The target is a GxxExxY protein from Periweissella.

Target sequence: MTQPMIQLSTLVHATQSDSLLDIFLKVNNVSYLNNKAKARVEAKALAGLARQLLRLPNFSIAKQGGYILNFAITFKIREEFDVLRFSKDTVLNIELKSQFPRKSSIIEQLRRHKVILDTLGKQTIICSFVRQENKLYLLKNDHLIQISFRQLSNLIAEDYLLENELATIQVPDKKDVNQRYLSKIINRRKRLRFTIKK

Starting binder: MDEKEELAAVSFFFARSFRLELAFRRRSGASSSRLRRFRRENVRKFRRNVLKNYGSTDAARRFVRRFRRSVFRRR

A model of the two together, with the target as the first chain:
Amino acid sequence: MTQPMIQLSTLVHATQSDSLLDIFLKVNNVSYLNNKAKARVEAKALAGLARQLLRLPNFSIAKQGGYILNFAITFKIREEFDVLRFSKDTVLNIELKSQFPRKSSIIEQLRRHKVILDTLGKQTIICSFVRQENKLYLLKNDHLIQISFRQLSNLIAEDYLLENELATIQVPDKKDVNQRYLSKIINRRKRLRFTIKK
Amino acid sequence: MDEKEELAAVSFFFARSFRLELAFRRRSGASSSRLRRFRRENVRKFRRNVLKNYGSTDAARRFVRRFRRSVFRRR
Repeated sequence: MTQPMIQLSTLVHATQSDSLLDIFLKVNNVSYLNNKAKARVEAKALAGLARQLLRLPNFSIAKQGGYILNFAITFKIREEFDVLRFSKDTVLNIELKSQFPRKSSIIEQLRRHKVILDTLGKQTIICSFVRQENKLYLLKNDHLIQISFRQLSNLIAEDYLLENELATIQVPDKKDVNQRYLSKIINRRKRLRFTIKK
Repeated sequence: MDEKEELAAVSFFFARSFRLELAFRRRSGASSSRLRRFRRENVRKFRRNVLKNYGSTDAARRFVRRFRRSVFRRR
């Protein structure tokens, strides 16, 4: 996997104007399928989260780097990850929402991301930032829980993988990911049908 | 924003990213040879990006030379 990594304080600086942000996105090869307006919205949402984190004493300079925007798996099922950050022992996924979506929709998306990312054999940390609310939601035990910015900062590893180290990460086989995803969906539907019948 | 202003912004982004990541690599105990390789890689990355996006104009070449000097400057 070879994707430019961004540094959050530099992104925050770039949001001072749309022209500067467009240059930042261009030079970091951030592509949102030829949709500049979407790219700006998501970059601004991440910058909003970054501003909250940058105020925290436990958000060290090491935690500011290593962020990958708009990573997609496009083999059999297209799955997009808004923000990824890899460390030796963890993978962080942050989904950026302008407003709170339907709860079932956001949980299902984050569960799909967890199934895929769990194949990497690292601790997965899956969350969503909702810009309109200025709130974070962590996926824990298949449920959303609201967490603070300090709690997210504590979950972010002090290390991140460098470009040459990222190249050694094996992208999961889409076949294996689909099988795990389908199993999770089937088990959830069995539980829902049982509950509804009661 | 004109081309020179864009080149200045690009130079700033690359320089900031370089300085912050350099500080991180030094803090993590990277060897002198790995840091020198990192400096070379950043100059190549900047040059490729500038030439791809702005062409091989006199202005673009000037900014690449300035960036190289700043990356290898001691102190």

All structures and outcomes here are computed, with each effect on binding inferred from a model of the complex rather than measured.

The first variant carries F14N, in the binder's first helix, and the mutation is predicted to be tolerated. F14 rests against the target's V27, whereas the smaller, polar asparagine only grazes it. Binder R16 and N49 also lose their packing against target S9 and V27, respectively. These losses make little overall difference, and the starting design remains the baseline.

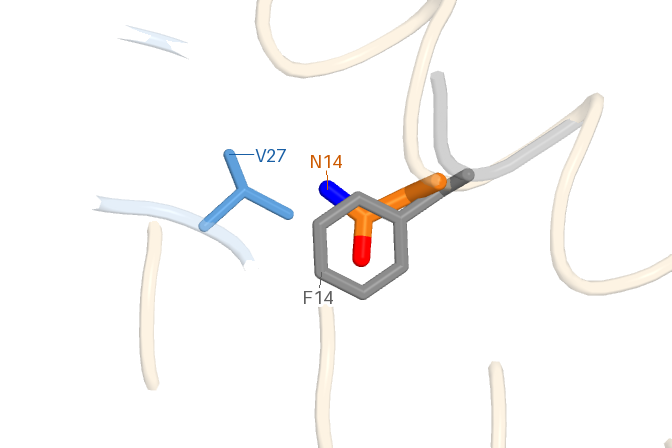
Binder mutation F14N beside target V27, with the old side chain in gray, the new one in orange and target residues in blue. Only one of the repeated predictions is pictured each time, with dashes for its possible hydrogen bonds; a bond that most other predictions lack is treated as absent in the text.

R16Q, in the same helix, comes out about level in the prediction. The arginine hydrogen-bonds to the target's S9 and T10 and lies against both, while glutamine keeps only the packing with T10. The arginine's hydrogen bonds seem to bring little net benefit. The baseline is unchanged.

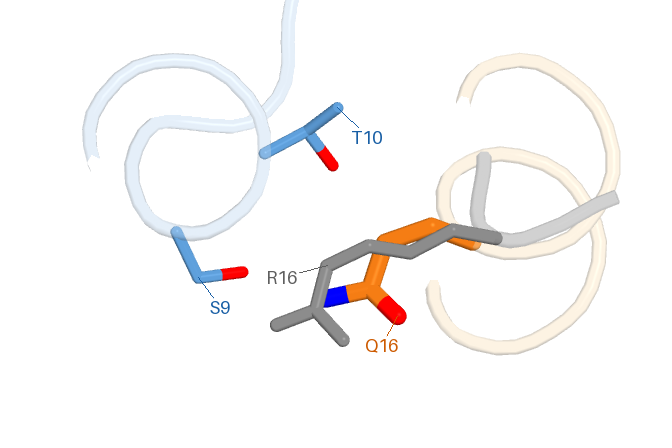
Binder mutation R16Q with target S9 and T10.

With R16D, the predicted effect is positive. Aspartate gives up S9 but hydrogen-bonds to the target's T10, and the neighboring binder residue S17 gains a hydrogen bond to T10 as well. Since removing the arginine was neutral with glutamine, the gain probably comes from aspartate itself, a short hydrogen-bond acceptor that may let this stretch of helix settle against the threonine. This variant becomes the baseline.

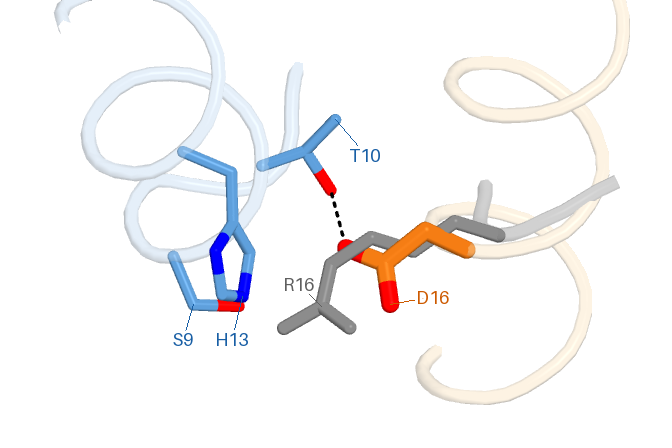
Binder mutation R16D with target S9, T10 and H13.

A9L, earlier in the first helix, comes out far behind in the prediction. The alanine sits against the target's I23, but leucine meets the target's L20 instead. Binder M1 also loses I23, and the hydrogen bond from binder S17 to target T10 disappears. Although leucine suits these hydrophobic neighbors chemically, its bulk may shift the helix out of a close fit.

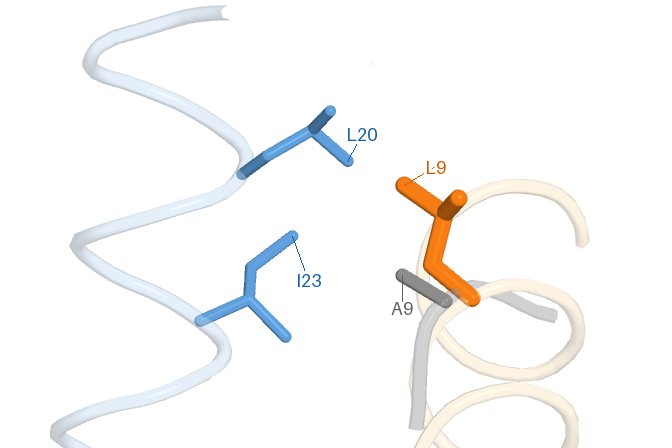
Binder mutation A9L with target L20 and I23.

The mutation L20E is predicted to be very damaging. In the baseline, the binder's L20 nestles against target Q7 and I61. Glutamate stays with Q7 but loses I61, so the likely cost is a lost hydrophobic contact, along with a charge placed near a nonpolar surface.

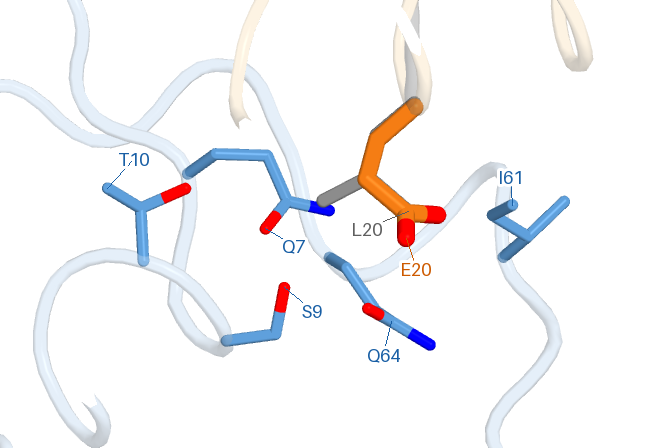
Binder mutation L20E with target Q7, I61 and nearby residues.

For L20F, the predicted effect is strongly negative. Phenylalanine keeps the leucine's contacts with target Q7 and I61 and reaches Q64 too, but binder S17 no longer hydrogen-bonds to target T10. Hydrophobicity alone does not seem to be enough here. The rigid ring may touch more of the target while disturbing the fit next door.

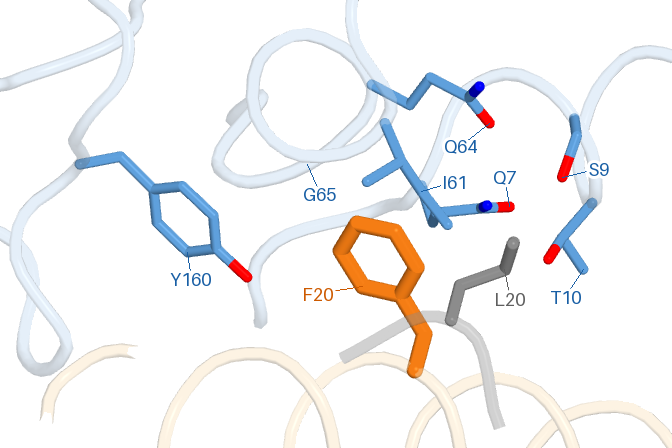
Binder mutation L20F with target Q7, I61, Q64 and their surroundings.

F24M, a turn further along the helix, falls far behind the baseline in the prediction. The binder's F24 lies across target A62 and the loop residues D159 and Y160. Methionine retains only A62, and the bond between binder S17 and target T10 is lost. A slim, flexible chain apparently cannot bridge the target's helix and loop as a broad ring does.

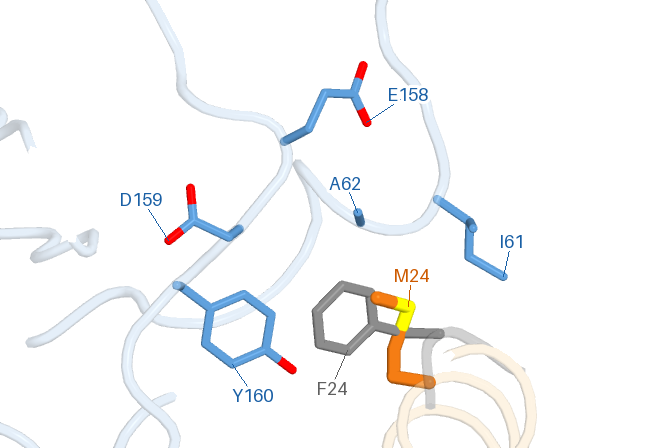
Binder mutation F24M with target A62, D159, Y160 and nearby residues.

F14H is predicted to be damaging. Histidine is aromatic, but it is smaller and more polar than phenylalanine and makes only a glancing contact with the target's V27. Asparagine gave up the same packing without a penalty, albeit in the starting design, so that loss alone does not explain the result.

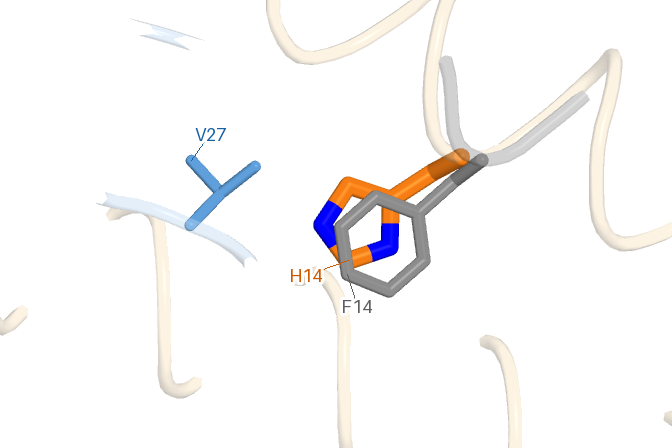
Binder mutation F14H beside target V27.

In the binder's second helix, N53K has a large negative effect in the prediction. Both asparagine and lysine lie against the target's K26, but with lysine present, binder N49 loses its packing with target V27. Repulsion between the adjacent positive charges is a plausible cause and could nudge this helix away.

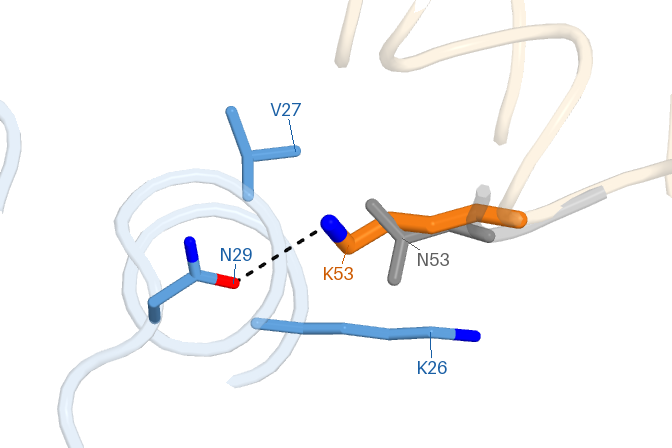
Binder mutation N53K with target K26, V27 and N29.

Back in the first helix, E21M is predicted to do serious damage. The glutamate only brushes the target's Q7, Y160 and L162, and methionine remains just as loosely in touch with Q7 and Y160. So small a change in contacts does not account for so large a drop.

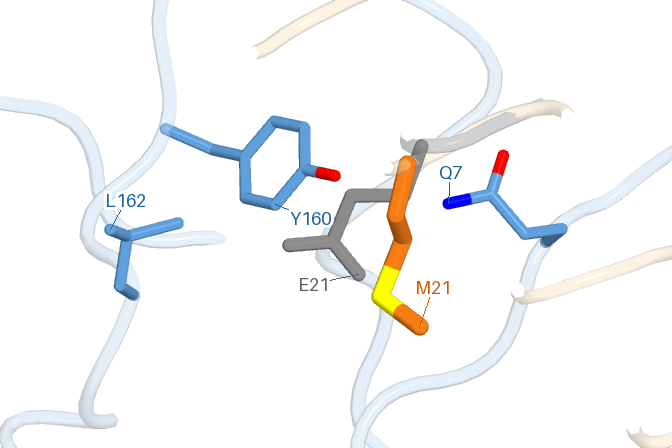
Binder mutation E21M with target Q7, Y160 and L162.

The charge reversal R25E comes out behind in the prediction. The binder's arginine leans against target L162, as its long, partly hydrocarbon side chain allows, while glutamate finds no lasting contact with the target. Its shorter reach may be responsible, and a negative charge may also be unwelcome near this acidic target loop.

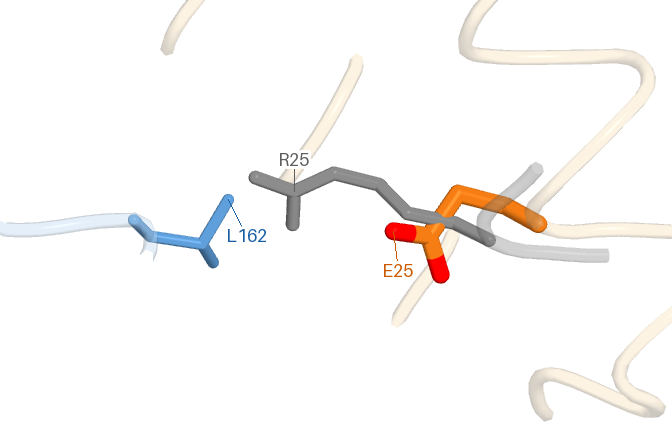
Binder mutation R25E beside target L162.

F13T is predicted to be severely damaging. The binder's F13 fits among target T10, A14, L20, I23 and F24, a mostly hydrophobic pocket between helices. With threonine, the model cannot place the binder reliably, so there are no new contacts to interpret. This suggests that the ring is an anchor that a small, polar side chain cannot replace.

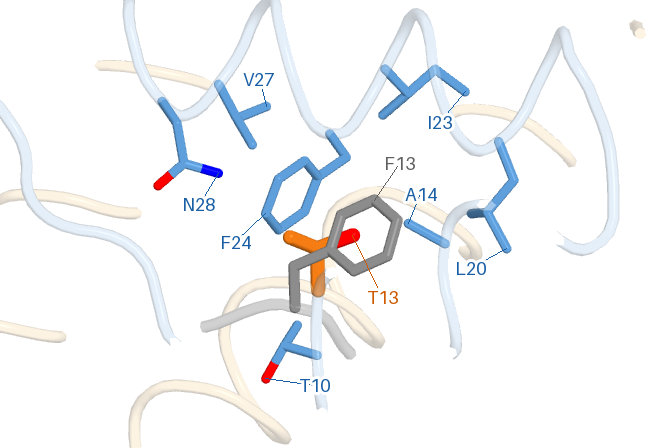
Binder mutation F13T with target T10, A14, L20, I23, F24 and nearby residues.

L20D also comes out far behind in the prediction. Aspartate stays against the target's Q7 and adds a hydrogen bond to it, but it loses the leucine's contact with I61, and binder S17 loses its bond to target T10. Taken with glutamate and phenylalanine, this points to a site that needs both leucine's nonpolar character and its shape.

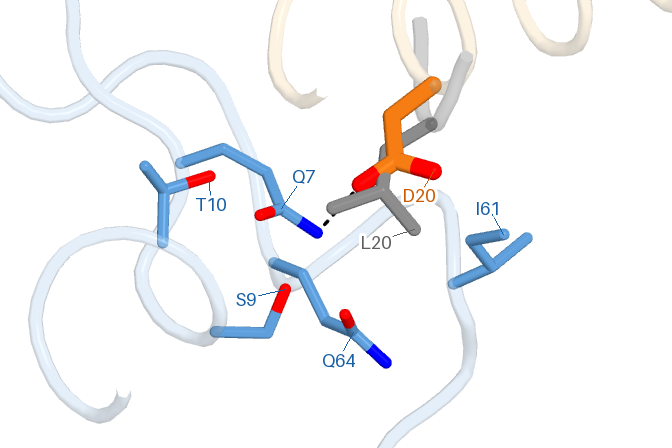
Binder mutation L20D with target Q7, I61 and nearby residues.

S17Q is predicted to be advantageous. Where serine hydrogen-bonds only to the target's T10, glutamine trades that bond for ones to the backbone of Q7 and to N28, and it fits against target Q7, T10 and F24. Its length, and an amide that can both donate and accept hydrogen bonds, probably let it link parts of the target that serine cannot reach. In the second helix, binder K45 gains a salt bridge with target E163, while binder N49 loses its hydrogen bond to the backbone of target V27. The variant, which retains R16D, becomes the baseline.

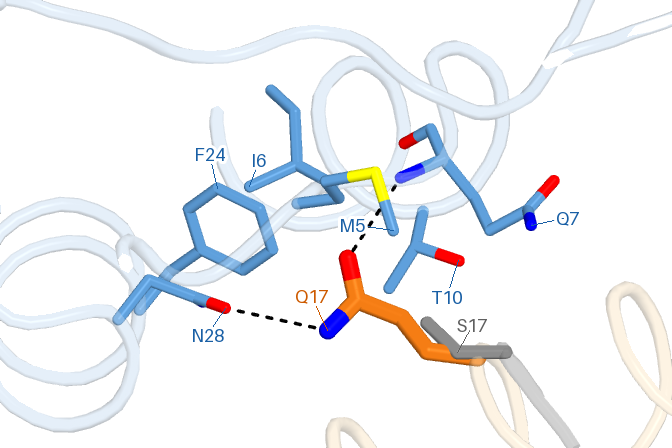
Binder mutation S17Q with target Q7, T10, F24, N28 and nearby residues.

With F24L, the predicted effect is negative. In this baseline the binder's F24 covers target A62, D159, Y160 and L162, and leucine holds on to just A62 and Y160. Binder N49 regains its bond to the V27 backbone, but binder D16 and R27 lose their packing with target T10 and I61, respectively, and Q17 loses its bond to target N28. As with methionine, a smaller hydrophobic side chain seems unable to span this patch, and the mutation is not kept.

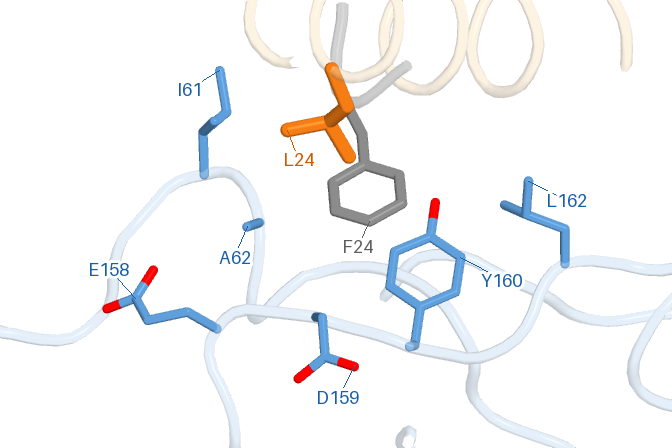
Binder mutation F24L with target A62, D159, Y160, L162 and nearby residues.

The best design combines R16D and S17Q. It comes out far ahead of the starting binder in the prediction, and its interface is modelled with confidence.

Final binder: MDEKEELAAVSFFFADQFRLELAFRRRSGASSSRLRRFRRENVRKFRRNVLKNYGSTDAARRFVRRFRRSVFRRR

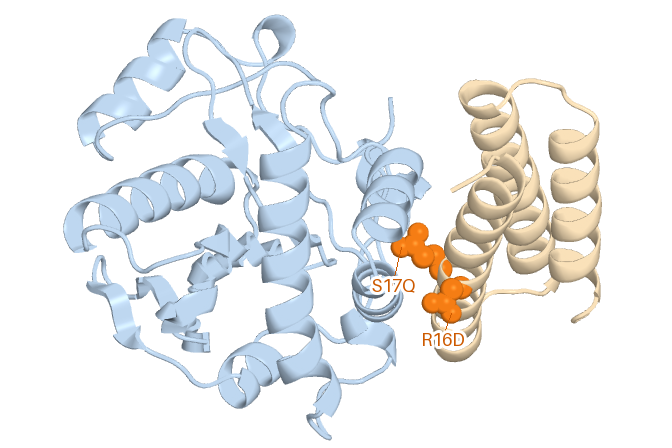
The final complex, with the target in pale blue, the binder in pale orange and the side chains that differ from the start as orange spheres.

The predictions favor a binder whose first helix presents well-fitted hydrophobic side chains: phenylalanine at 13 for the pocket around target I23 and F24, leucine at 20 against target I61, and phenylalanine at 24 reaching from target A62 to the Y160 loop. Position 9 does better with a small alanine against target I23. Among these residues the predictions favor polar ones of the right length, with a short aspartate at 16 bonding to target T10 and a longer glutamine at 17 linking the target's Q7 backbone and N28.

Around this core, they favor keeping arginine at binder position 25 against target L162, a neutral asparagine at 53 beside target K26, and glutamate at 21, though the reason for the last is unclear. Position 14 gives a mixed picture, with no replacement improving on phenylalanine. The changes to avoid, on these predictions, are smaller side chains at 13 or 24, extra bulk at 9 or 20, an acidic residue at 20 or 25, and a positive charge facing the target's K26.